# Nanobody variants against a halobacterial UspA domain

The target is a UspA domain-containing protein from Halobacteria.

Target sequence: MAKEMLVPFDGSERSRRALEYTLTEYPEAAITAIHVLNPAEWGYNSTGSGLGKRWYEEAREESEEVRAEATALAEEHGATVSTTTADGTPGETIAEYVAEHDVDHVAIGSHGRSGPKRLLLGSVAETVARSVSIPVTIIG

Starting nanobody, numbered sequentially: EVQLVESGGGLVQPGRSLTLSCAASGFTISDTAMGWYRQAPGKQRELVAAIFLGGTHFADSVKGRFTISRDNAKNSIYLQMNSLRPEDTALYYCAARLRGDSNLYWGQGTQVTVSS

Co-folded model of the target and the binder:
Amino acid sequence: MAKEMLVPFDGSERSRRALEYTLTEYPEAAITAIHVLNPAEWGYNSTGSGLGKRWYEEAREESEEVRAEATALAEEHGATVSTTTADGTPGETIAEYVAEHDVDHVAIGSHGRSGPKRLLLGSVAETVARSVSIPVTIIG
Amino acid sequence: EVQLVESGGGLVQPGRSLTLSCAASGFTISDTAMGWYRQAPGKQRELVAAIFLGGTHFADSVKGRFTISRDNAKNSIYLQMNSLRPEDTALYYCAARLRGDSNLYWGQGTQVTVSS
């Protein structure tokens, strides 16, 4: 059976490397790139109106572009990936996705766009690695 | 390191104007969604103005009185606050959402007090 792989993807250098690694090392895998937004921190709620809702709408439109980058990267490698956007705290959201789907393996960048580089592991990668029972490959 | 530094706050009389500045470092602002939040004593932090690639947006409470602008050469955004009212009294924070990030980056805030 094809391996089901999840790649957290935000368009950062390390998330791009994680996706490239997955495409190269698991060419027969079913790969999903997941982009996580945390709109609760932005003052958005689902029944709201006004500026918080507009901030979220702009972020969702931007997420379509980020997901398109994942698709384009896969096409450069002669492959396809599925993409999705989820809302929530990043590490928890990724772990919930793994638990709710038949994910076999997570490949994740060691840091996000702007985490402290002097740390070995960013908080999202650490949370995921500690929270799931499946293999997690960390790309530095 | 990403940093946002606000300045320009102070004590002003009702009806007067004030300009807040937010200098960014560690990223370029030209294609970054940015905005101004404020928090009055005892209230929740609220987003009052935002500047995106697609334009500028304002909370209803400040429309027509506040404007937001971007100066890419200084890597800064500004909030021009006109016709200030006592209810505009708050700690004003600059915020940025870097492309792809789940969370916001925040400045330390600058106090605006509108009082006789």

All structures and binding outcomes here are computed, and none has been measured.

## The CDR3 and CDR2 loops

The first mutant changes Ser102 to Asp and Leu104 to Glu in CDR3, and its predicted affinity is far lower. In the starting design, Ser102 hydrogen-bonds with target Val36, Asn38 and Trp42, while Leu104 rests against target Trp42 and Trp55. The mutant has no reliable modelled pose. Carboxylates probably suit this snug, partly aromatic site poorly, though the two effects cannot be separated here.

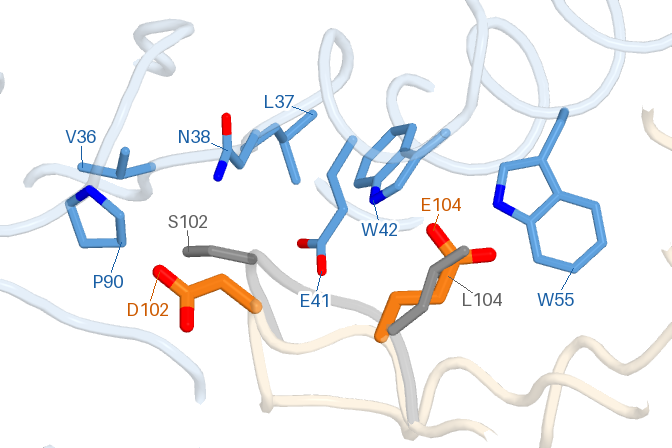
Ser102 to Asp and Leu104 to Glu, overlaid on the earlier pose, with old side chains gray, new ones orange and target residues, including Val36, Trp42 and Trp55, blue. Only one of the repeated predictions is pictured each time, with dashes for its possible hydrogen bonds; a bond that most other predictions lack is treated as absent in the text.

Changing Leu53 to Arg in CDR2 gives higher predicted affinity. Leucine makes no lasting contact, whereas arginine forms a salt bridge with target Glu65 on an acidic helix face. That pairing likely explains the gain, although CDR3 contacts along the helix also shift. Arg53 is carried forward.

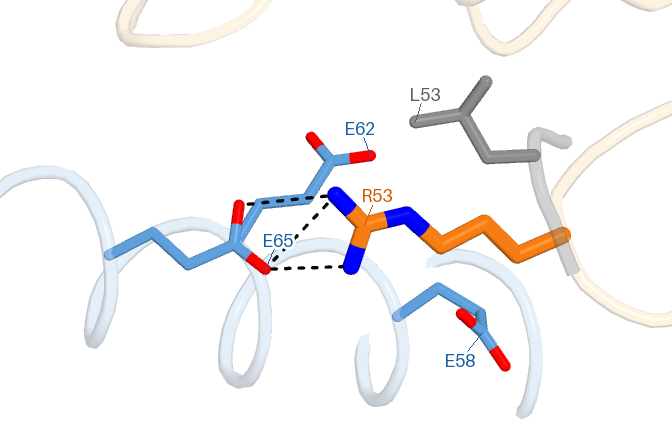
Leu53 to Arg, with target Glu58, Glu62 and Glu65.

With Arg97 to Gln in CDR3, the nanobody is predicted to bind far worse than the best design so far. Arg97 lies along target Trp42 and Trp55, hydrogen-bonds to the Trp55 backbone and pairs with Glu62. The mutant cannot be placed with confidence, plausibly because glutamine lacks both the reach and the charge.

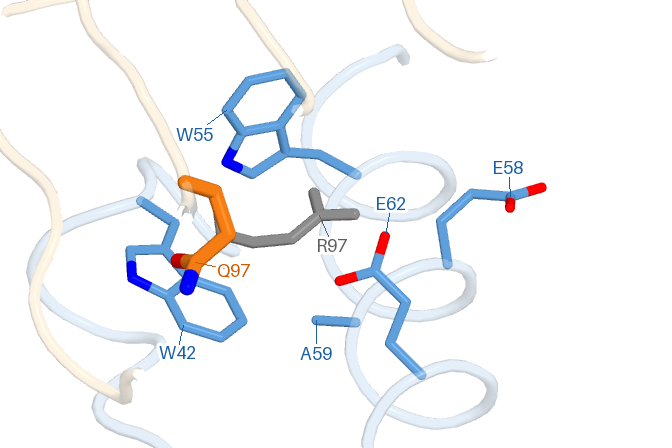
Arg97 to Gln on the earlier pose, with target Trp42, Trp55 and Glu62.

Predicted affinity is also far lower for Arg53 to Trp. Tryptophan cannot form the salt bridge to target Glu65, and no dependable pose emerges. Since uncharged leucine is accommodated here in the starting design, the bulky ring may add to the cost.

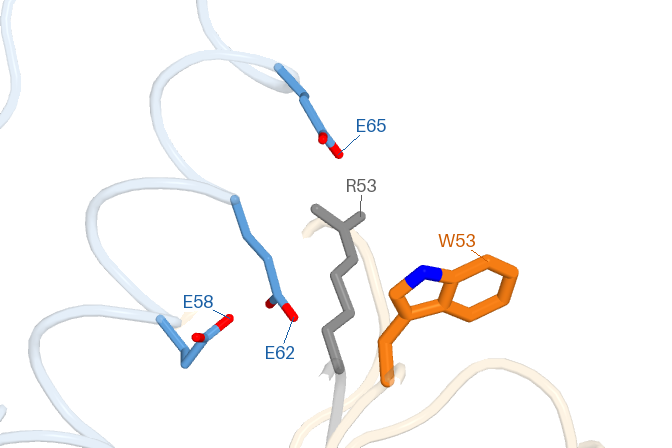
Arg53 to Trp on the earlier pose, with target Glu58, Glu62 and Glu65.

A mutant combining Arg53 to Leu with Gly100 to Asp in CDR3 is predicted to bind far worse. It gives up the partner of target Glu65, alters a glycine whose backbone hydrogen-bonds to target His35, and has an uncertain pose. Only Asp100 distinguishes it from the starting design, which suggests that this position has little tolerance for an acidic side chain.

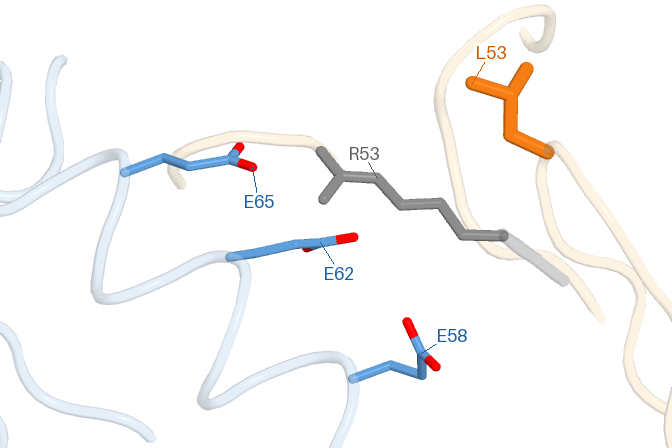
Arg53 to Leu on the earlier pose, with target Glu58, Glu62 and Glu65.

## Around target Arg54, Asp10 and Val36

Together, His57 to Asp in CDR2 and Asp101 to Lys in CDR3 give higher predicted affinity. Position 57 stays against target Leu51 and Arg54, and its hydrogen bond to Arg54 becomes a salt bridge. At position 101, a like-charge approach to target Asp10 becomes a salt bridge too, although the lysine sits near target Arg14. Better charge matching is the likely reason, but neither substitution can be credited alone. Both are kept.

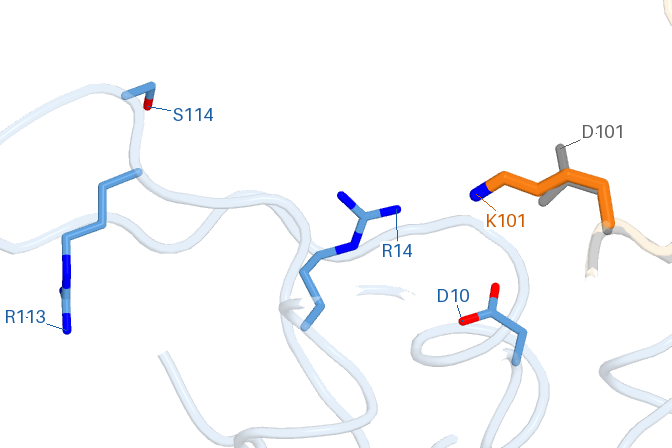
Asp101 to Lys, with target Asp10, Arg14, Arg113 and Ser114.

Gly54 to Tyr in CDR2 leaves predicted affinity about the same. Either residue only grazes target Arg54, so the ring seems to find little to engage. Gly54 stays.

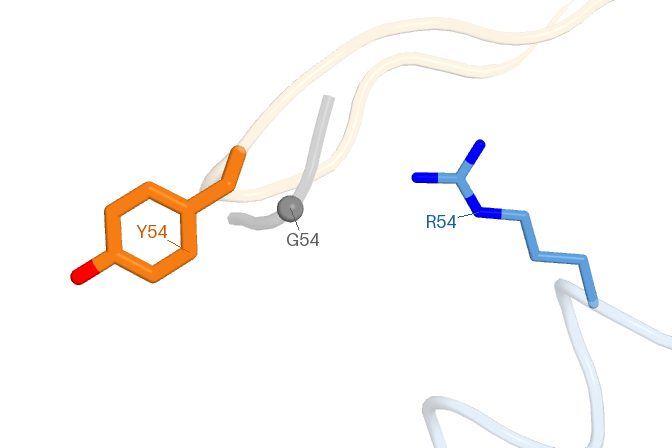
Gly54 to Tyr, with target Arg54.

The Ser102 to Lys mutant is predicted to bind far worse. Serine's hydroxyl bonds to the backbone of target Val36, while its own backbone bonds to target Asn38 and Trp42. With lysine, the model settles on no trustworthy pose. A long, charged side chain probably cannot fit where the chains approach so closely.

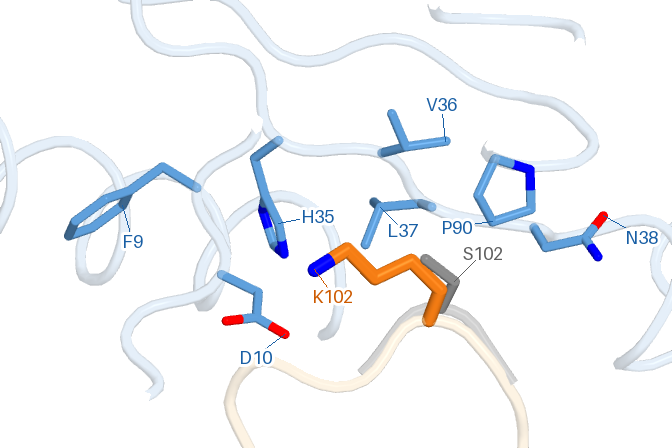
Ser102 to Lys on the earlier pose, with target Val36, Leu37, Asn38 and Pro90.

For Asp57 to Leu, predicted affinity is lower. Leucine still sits against target Leu51 and Arg54 but cannot form the salt bridge, suggesting that charge contributes more here than added hydrophobic surface.

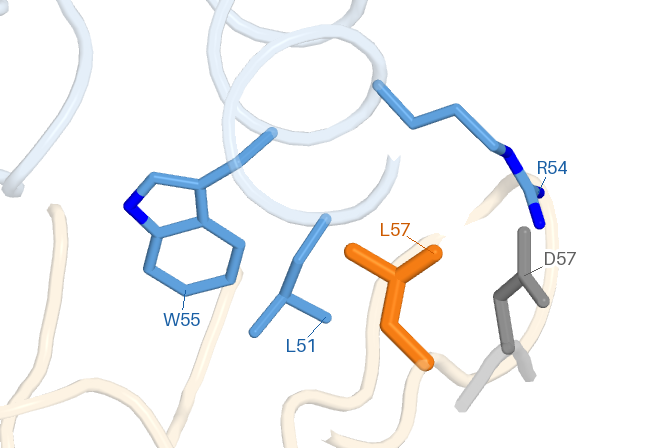
Asp57 to Leu, with target Leu51, Arg54 and Trp55.

## The target's tryptophan pair and acidic helix

On its own, Leu104 to Glu gives far lower predicted affinity. Glutamate keeps leucine's contact with target Trp42 and Trp55 and even hydrogen-bonds to both. Those bonds probably fail to repay the cost of removing water from a charge beside aromatic rings. The salt bridge from binder Lys101 to target Asp10 also disappears.

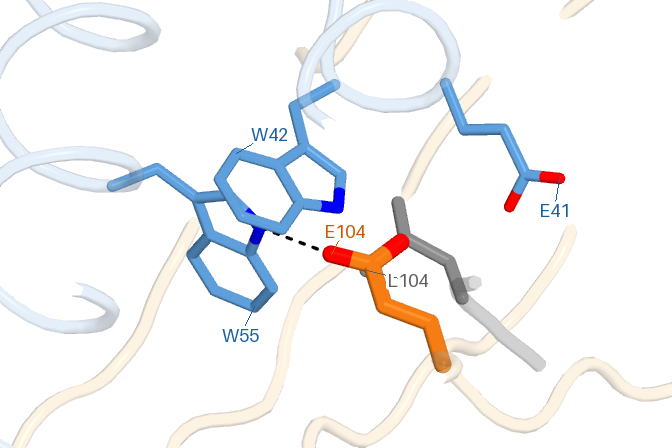
Leu104 to Glu, with target Glu41, Trp42 and Trp55.

Pairing Ala33 to Asn in CDR1 with Arg97 to Val yields a mutant predicted to bind far worse. Asn33 remains against target Trp55 and adds a hydrogen bond to Glu62. Val97 touches both target tryptophans but loses the Glu62 salt bridge and the bond to the Trp55 backbone, and binder Ser102 loses its bonds to target Val36 and Asn38. Removing arginine is the likelier cause, given the Gln97 result, though Asn33 is not tested alone.

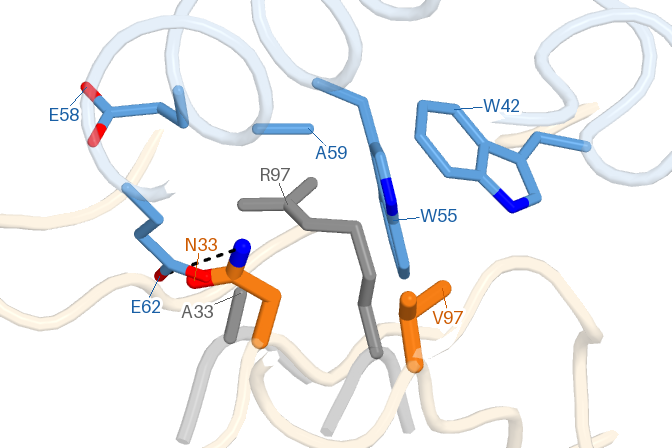
Arg97 to Val and Ala33 to Asn, with target Trp42, Trp55 and Glu62.

Predicted affinity is far lower after Arg99 to Gly in CDR3. Arginine forms salt bridges with target Glu65 and Glu69 and leans on Val66, whereas glycine only brushes the helix. Lost charge pairing is the likely cause, perhaps compounded by a more flexible loop.

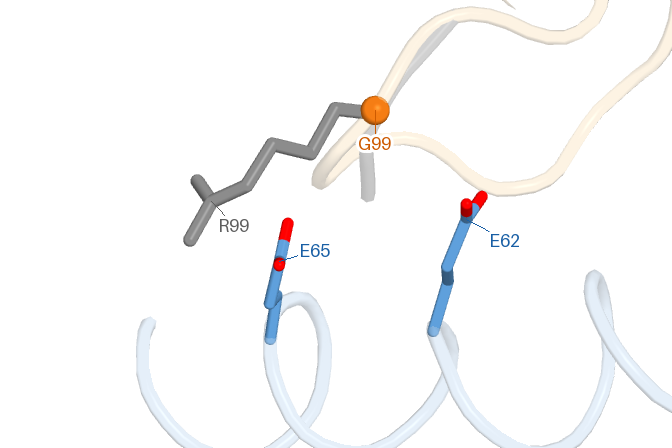
Arg99 to Gly, with the earlier binder overlaid on the new pose beside target Glu62 and Glu65.

## The edges of the interface

The CDR3 mutant Asn103 to Tyr is predicted to bind worse. Asparagine hydrogen-bonds to target Asn38 and lies against Glu41, while tyrosine makes only glancing contact with target Glu41, Trp42 and Ser114. The compact amide appears to fit this polar spot better.

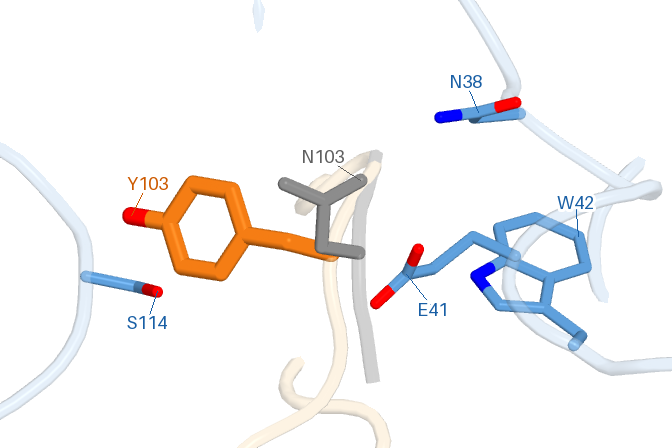
Asn103 to Tyr, with target Asn38, Glu41, Trp42 and Ser114.

Back in CDR2, Asp57 to Tyr gives lower predicted affinity. Tyrosine retains contact with target Leu51 and Arg54 but offers Arg54 a hydrogen bond in place of a salt bridge. Like the leucine mutant, it points to a preference for negative charge.

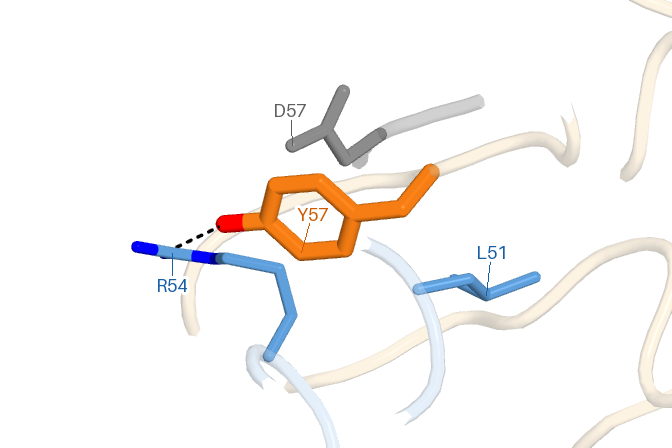
Asp57 to Tyr, with target Leu51 and Arg54.

With Tyr105 to Arg in CDR3, the nanobody is predicted to bind better. Neither side chain holds a steady target contact in this comparison. Elsewhere, binder Trp106 gains a hydrogen bond to target Glu41, and binder Ser102 regains contact with target Pro90. Direct contacts do not explain the gain, which might reflect a loop adjustment or distant attraction to the acidic target. Arg105 is kept.

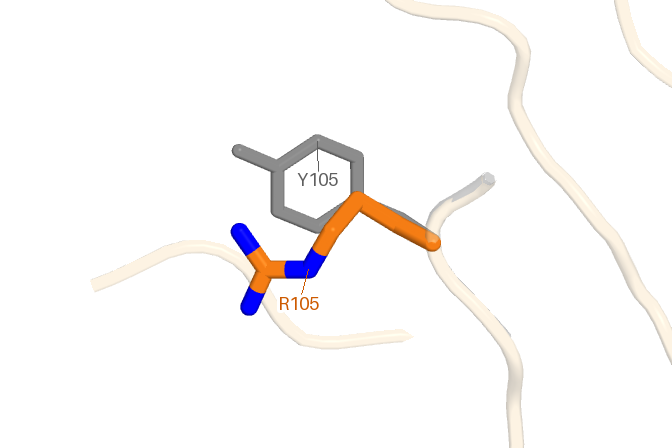
Tyr105 to Arg, with no target residue near enough to draw.

## The whole interface

The best design overall carries Leu53 to Arg, His57 to Asp, Asp101 to Lys and Tyr105 to Arg, and its predicted affinity is far higher than that of the starting design.

Final sequence: EVQLVESGGGLVQPGRSLTLSCAASGFTISDTAMGWYRQAPGKQRELVAAIFRGGTDFADSVKGRFTISRDNAKNSIYLQMNSLRPEDTALYYCAARLRGKSNLRWGQGTQVTVSS

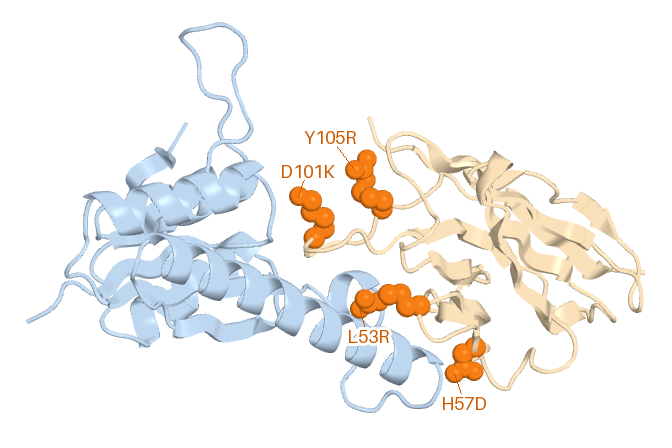
The final complex, with the target pale blue, the binder pale orange and side chains that differ from the start as orange spheres.

The predictions favor a binder that matches the target's local charges. Binder Arg53, Arg97 and Arg99 meet the helical run of target Glu62, Glu65 and Glu69, while Asp57 suits target Arg54 better than leucine or tyrosine does. Lys101 pairs with target Asp10, though its separate value is untested, and Arg105 helps without a direct partner.

Around target Trp42 and Trp55, the predictions favor hydrophobic Leu104 and the long side chain of Arg97, alongside binder Tyr37, Leu47, Ala50 and Phe52, which are never varied. Along target His35 to Asn38, they favor small residues that make close hydrogen bonds: binder Gly100, Ser102 and Asn103.

They disfavor removing the helix-facing arginines, placing a carboxylate against the tryptophans, and putting charge at binder positions 100 or 102 or a large ring at 53 or 103.